The surface that the binder covered was a largely helical, hydrophobic stretch of a CBS-domain-containing membrane protein from Gammaproteobacteria, with tyrosines toward one end and arginines toward the other. The binder, a 63-residue minibinder, laid two helices across it.

The target sequence was: MPETKTAKQIMSQRLVTFRPDMDILEAVRVLIDKRISGAPVLDQLGNLVGMLTERDCLKVALDASYYRESGGKVESFMTPAVINVSADTPAVEIAERFATSHLRRLPVLENGRLIGIVSRRDVLRQLESGWELDASRA

The binder started as: QISEKIKLIARLLLRAIKDNGGDFDDDDRDFYYKAFQKIANYFEEQGKAEVFNRIAQEVADEE

Here is the predicted structure of the unmutated complex.
């Protein structure tokens, strides 16, 4: 793994975000249209307050009460304890985080502000594209 | 009978299954299989299996 690559260097800066008070069905439509598995939730001050994922949205479909309710807000479905990485987090540490969890995407923060998203796929792409990069390279 | 809410969730499920193709780990595979069973069964119970199948075909035909 390339220890010199950081979250900021491999992240996607094409940010899709949600608001806590956003209608959940609109958020689901965005996940479908953008073909992404999840996105960060920011409050009106730009603070990262949650993550909303496909899995979060689908969990409620397993509850019988979902089929009787009208919609809801993103904040009711999101995961509010947001695991994140800093801009300077090395790619190897990000890979370890993905290897030990169900997380597929991690928000990247710099100075407390969301600056990007790194995905499991982003890390794998970095490894595959760097043929001179492996664990022996240090 | 099938609300737009339920159709949208079905589409989300089917898109997620297609996009992840055999890349699920064991926990994710079990979760998505159970979600598939629950949602597909709901359509069948409503007599609307053909609507679920149409959504699945639309998702399968996407690039």
């Amino acid at each position: 793994m390339p220890e010199t690559k950081t979250a900021k260097q491999i992240m996607s800066q094409r940010l899709v975000t949600f608001r806590p008070d956003m209608d959940i069905l609109e958020a689901v439509r965005v996940l479908i249209d953008k073909r992404i598995s999840g996105a960060p939730v920011l409050d009106q001050l730009g603070n990262l307050v949650g993550m909303l994922t496909e899995r979060d949205c689908l969990k409620v479909a397993l509850d019988a009460s979902y089929y009787r309710e009208s919609g809801g807000k993103v904040e009711s479905f999101m995961t509010p304890a947001v695991i994140n990485v800093s801009a300077d987090t090395p790619a190897v540490e990000i890979a370890e985080r993905f290897a030990t969890s169900h997380l597929r995407r991690l928000p990247v923060l710099e100075n407390g502000r969301l600056i990007g998203i790194v995905s499991r796929r982003d890390v794998l792409r970095q490894l595959e594209s760097g043929w001179e990069l492996d664990a022996s390279r240090a | 009978q099938i609300s737009e809410k339920i159709k949208l969730i079905a589409r989300l499920l089917l898109r997620a299954i297609k996009d992840n193709g055999g890349d699920f780990d064991d926990d994710d595979r079990d979760f998505y299989y159970k979600a598939f069973q629950k949602i597909a069964n709901y359509f069948e119970e409503q007599g609307k299996a053909e609507v679920f199948n149409r959504i699945a075909q639309e998702v399968a035909d996407e690039e």

All structures and changes in binding described here were predicted by computation rather than measured. Each variant was compared with the parent sequence, meaning the best design up to that point.

The first substitution was L12F, in the binder's first helix, where leucine rested against the target's Val28, Ile32, Glu54 and Leu58. Predicted binding was essentially unchanged, so leucine stayed. The ring also reached the target's Leu31 and Cys57, suggesting that extra bulk fitted here but added little.

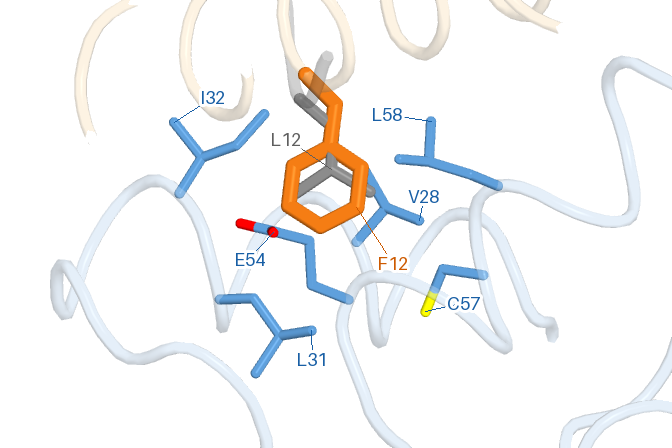
L12F is shown with the old side chain in gray, the new one in orange, and target residues including Val28, Ile32 and Leu58 in blue. Each close-up shows one of several predicted models, with close polar atoms joined by dashes; the description keeps to bonds found in a majority of the models.

K5F replaced a first-helix lysine that touched the target's Leu25 and Tyr66 and hydrogen-bonded to the backbone of Tyr66 and Glu69. The result was a large predicted gain, and this became the parent sequence. Phenylalanine settled among the target's Ile24, Leu25, Val60, Ser70, Gly71 and Phe77. Burying a ring in this mostly nonpolar pocket probably outweighed the lost hydrogen bonds.

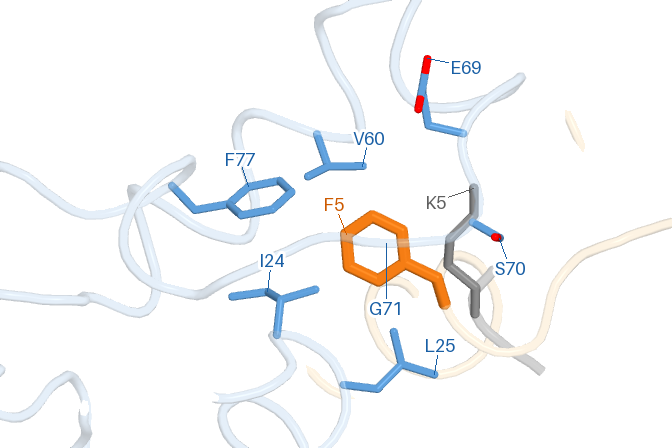
K5F is shown among target residues including Ile24, Leu25, Val60 and Phe77.

Next door, I6Y changed an isoleucine lying against the target's Tyr67. It was predicted to weaken binding and was dropped. The tyrosine traded that packing for a hydrogen bond to the backbone of the target's Tyr66, apparently a poor exchange.

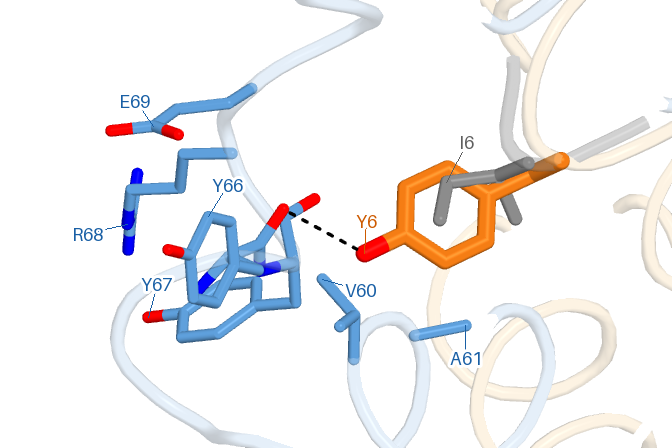
I6Y appears with target residues including Tyr66 and Tyr67.

One variant combined E4S, at a first-helix glutamate that grazed the target's Leu25, with Y42L, at a second-helix tyrosine against the target's Tyr67. The predicted loss was large, and neither was kept. Serine made no lasting contact, while leucine still met Tyr67. Lost aromatic packing or serine's weaker preference for helices could have been responsible, but the two were not separated.

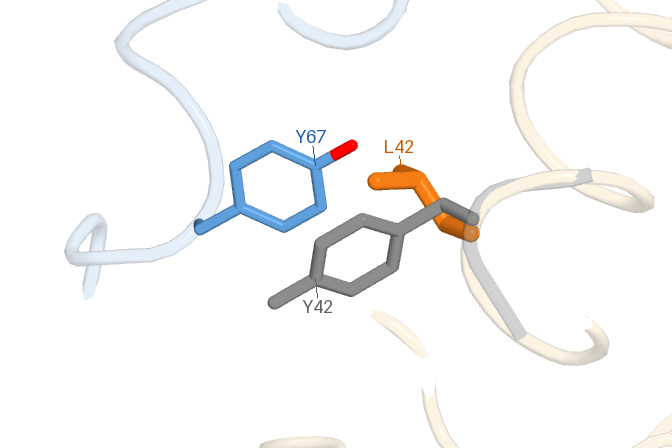
Y42L is shown beside the target's Tyr67.

L13F and A16H came together in the first helix, where leucine touched the target's Leu58 and alanine its Glu54. A predicted loss ruled the pair out. Phenylalanine kept the Leu58 contact, and histidine hydrogen-bonded to Glu54, while the binder's Tyr32 lost its own bond to that glutamate. The larger side chains may have crowded the interface, though neither could be blamed alone.

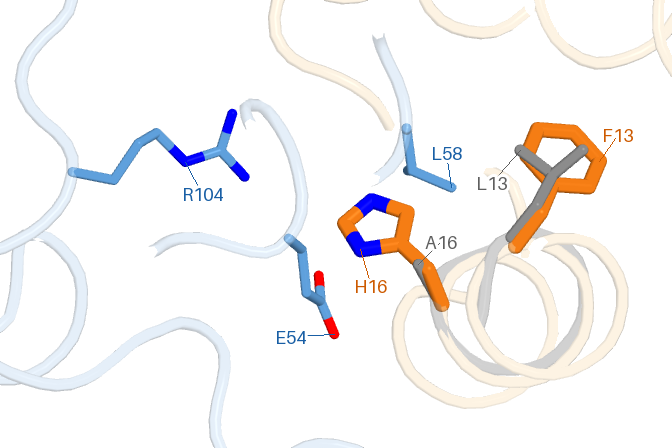
L13F and A16H appear with the target's Glu54, Leu58 and Arg104.

I9L altered a first-helix isoleucine in contact with the target's Cys57 and Val60. This was predicted to strengthen binding, and it joined K5F in the parent sequence. Leucine lay against the target's Cys57 and Leu58. Moving the branch away from the backbone probably suited both this surface and the binder's helix.

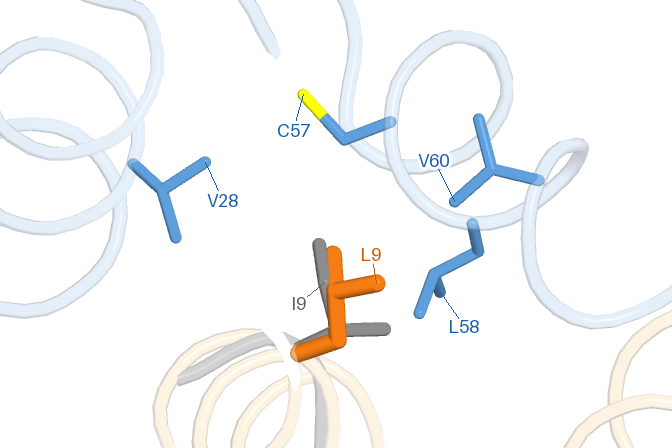
I9L is shown with the target's Val28, Cys57, Leu58 and Val60.

R15K exchanged a first-helix arginine that sat near the like charge of the target's Arg35. Predicted binding weakened, so the substitution was discarded. Lysine touched the target's Ile32 but left a positive charge beside Arg35. The contacts did not explain why it fared worse than arginine.

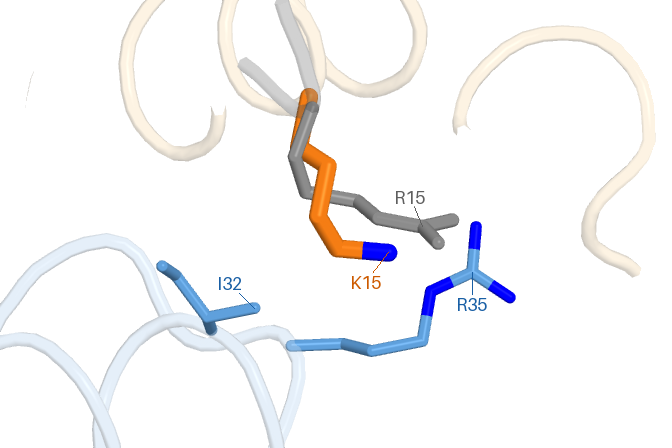
R15K appears beside the target's Ile32 and Arg35.

A turn earlier, R11I replaced an arginine leaning on the target's Ile32. The prediction barely moved, and the parent sequence stood. Isoleucine kept the same contact, suggesting that it depended on nonpolar carbons more than on charge.

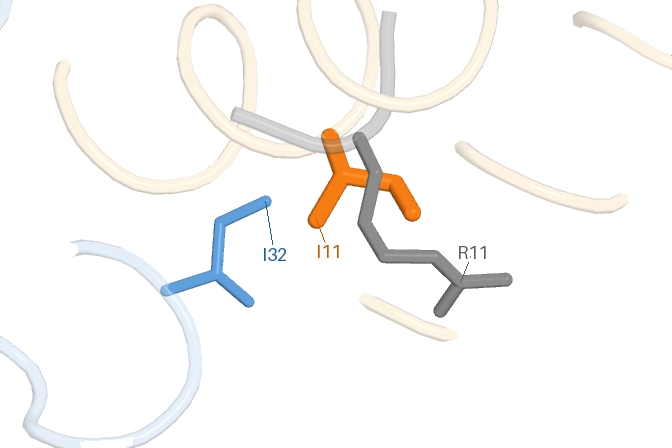
R11I is shown against the target's Ile32.

At the binder's C-terminal tip, E63Q changed a glutamate with a backbone hydrogen bond to the target's Arg35. There was no clear predicted gain or loss, and glutamate stayed. The bond survived, apparently needing no negative side chain.

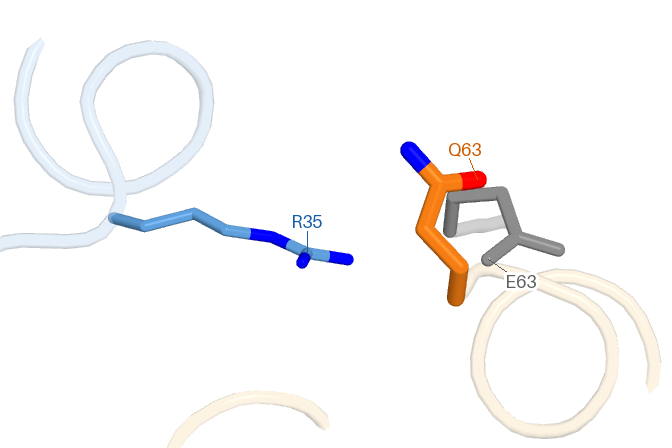
E63Q appears with the target's Arg35.

E63K reversed the charge of that same glutamate beside the target's Arg35. Predicted binding again held level, and the variant was set aside. The backbone bond persisted, so side-chain identity seemed to matter little here.

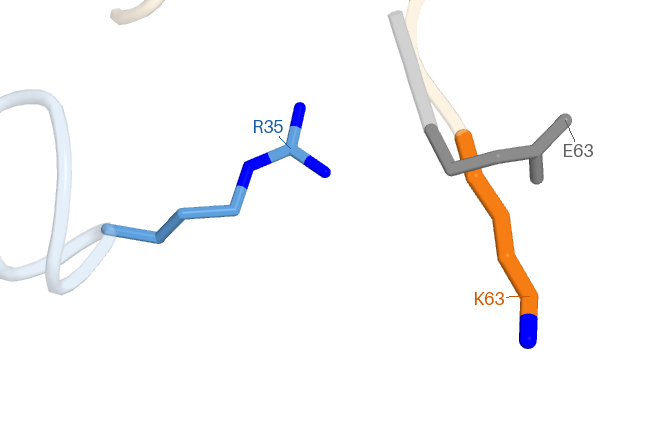
E63K is shown with the target's Arg35.

In the loop between the binder's helices, F24H replaced a phenylalanine that only brushed the target's Arg104. It brought a large predicted loss and was rejected. Histidine touched Arg104 just as lightly, but the binder's Asp27 lost its salt bridge to the target's Arg55. Phenylalanine may have supported the turn that positioned the second helix.

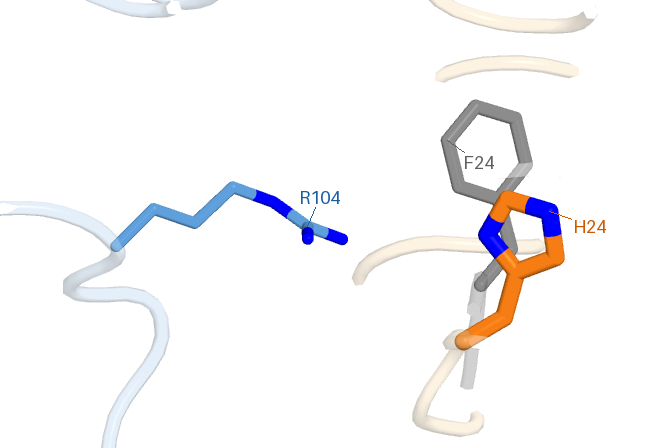
F24H appears near the target's Arg104.

R15Q was paired with A35V. The arginine sat near the target's Arg35, and the second-helix alanine scarcely reached its Leu62. Together they gave a predicted gain, and both entered the parent sequence. Glutamine lay against the target's Ile32 and Arg35 and hydrogen-bonded to the Ile32 backbone, while valine met the target's Leu58 and Leu62. The binder's Glu62 also gained a salt bridge to Arg35. Relief of charge repulsion, fuller packing or both could have helped.

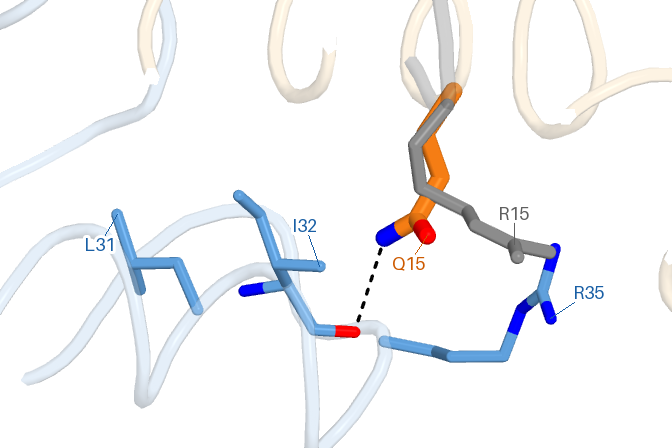
R15Q is shown with the target's Leu31, Ile32 and Arg35.

D19N neutralized a first-helix aspartate that formed a salt bridge with the target's Arg35. The predicted effect was negligible, and aspartate was retained. Asparagine only skimmed the target's Arg35 and Arg121. The bridge seemed dispensable, perhaps because the binder's Glu62 also paired with Arg35.

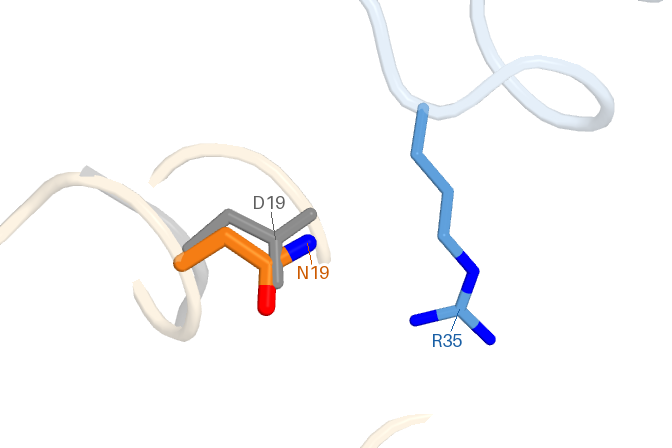
D19N appears beside the target's Arg35.

F5N exchanged the ring lying among the target's Ile24, Leu25, Val60, Tyr66, Gly71 and Phe77 for a small amide. Binding was predicted to weaken sharply, so phenylalanine stayed. Asparagine touched the target's Leu25 and bonded to its Glu69 backbone, much as the original lysine had. This supported the idea that polar bonds could not make up for leaving the pocket unfilled.

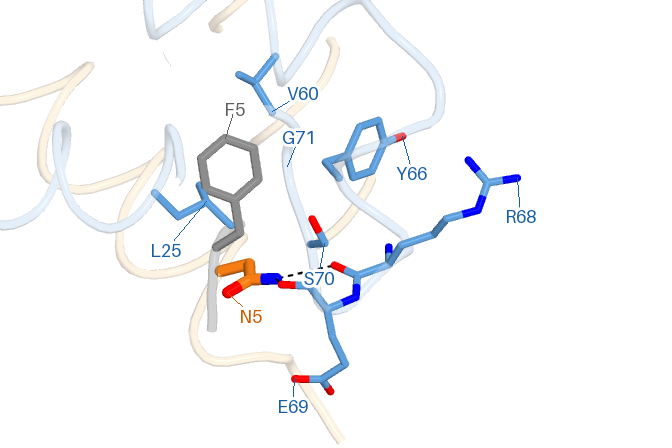
F5N is shown with target residues including Leu25, Val60 and Glu69.

D28Q and F31Y changed the second helix, where aspartate formed salt bridges with the target's Arg55 and Arg104, and phenylalanine rested on its Arg55, Leu58, Lys59 and Leu62. The pair produced a predicted loss and was not adopted. Glutamine touched the target's His102 instead, while tyrosine bonded to the backbone of Arg55 and Lys59 and no longer packed against Leu58 or Lys59. The binder's Asp27 also lost its salt bridge to Arg55. Both charge pairing and nonpolar packing probably suffered.

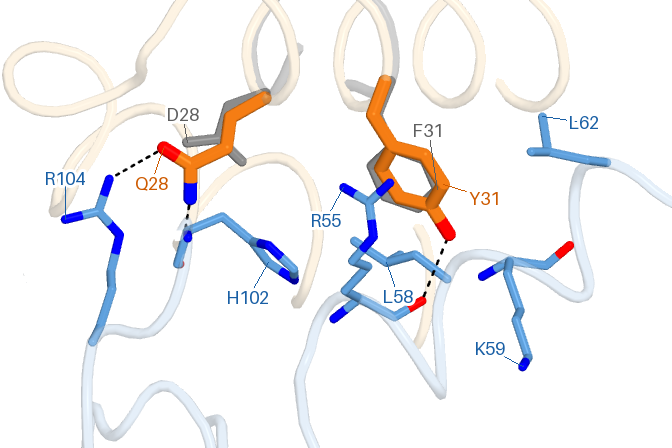
D28Q and F31Y appear with target residues including Arg55, Leu58, Lys59 and Arg104.

F31Y was also made alone, adding a hydroxyl to the ring on the target's Arg55, Leu58, Lys59 and Leu62. The predicted loss was large, and the parent sequence stood. The variant could not be placed reliably on the target, leaving its contacts unknown. The hydroxyl may have been costly to bury, though why it did more harm without D28Q remained unexplained.

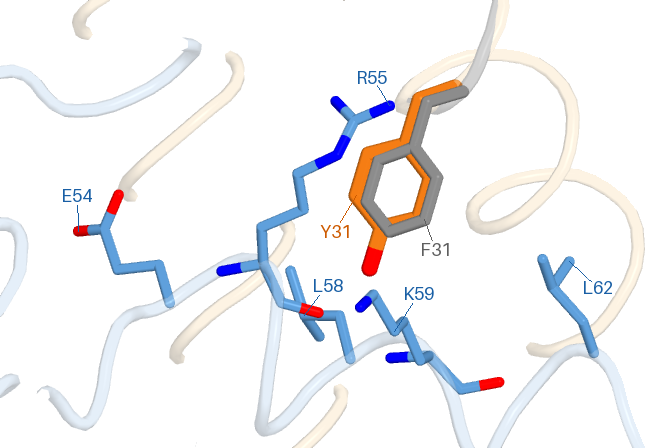
F31Y is laid onto the parent sequence's pose, with the target's Glu54, Arg55, Leu58, Lys59 and Leu62.

The best design overall carried K5F, I9L, R15Q and A35V, with a confidently modelled interface and a large predicted gain over the start. Its sequence was: QISEFIKLLARLLLQAIKDNGGDFDDDDRDFYYKVFQKIANYFEEQGKAEVFNRIAQEVADEE

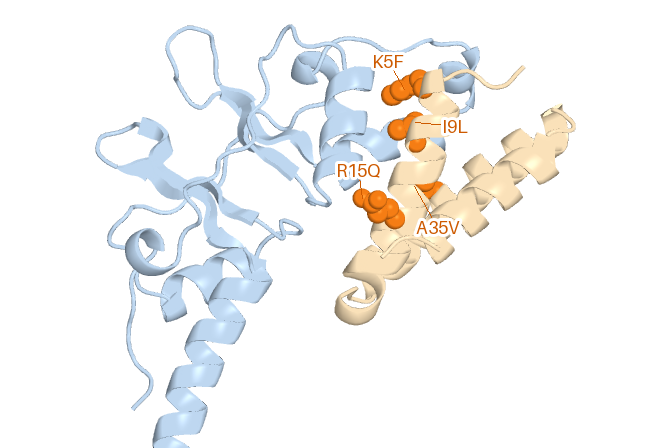
The final complex shows the target in pale blue, the binder in pale orange, and side chains that differ from the start as orange spheres.

The predictions favored a hydrophobic center, with the binder's Phe5 in the pocket by the target's Ile24, Val60 and Phe77, and the binder's Leu9, Leu12 and Phe31 around the target's Leu58. They also favored neutral glutamine at binder position 15 together with valine at 35. The binder's Asp27 and Asp28 faced target arginines, and its Ile6 and Tyr42 met the target's Tyr67. These looked worth keeping, although only Ile6 was tested alone. Binder positions 11, 19 and 63 tolerated the substitutions tried. The things to avoid in the binder were polar residues at 5, tyrosine at 6 or 31, lysine at 15, histidine at 24, and enlarging 13 and 16 together.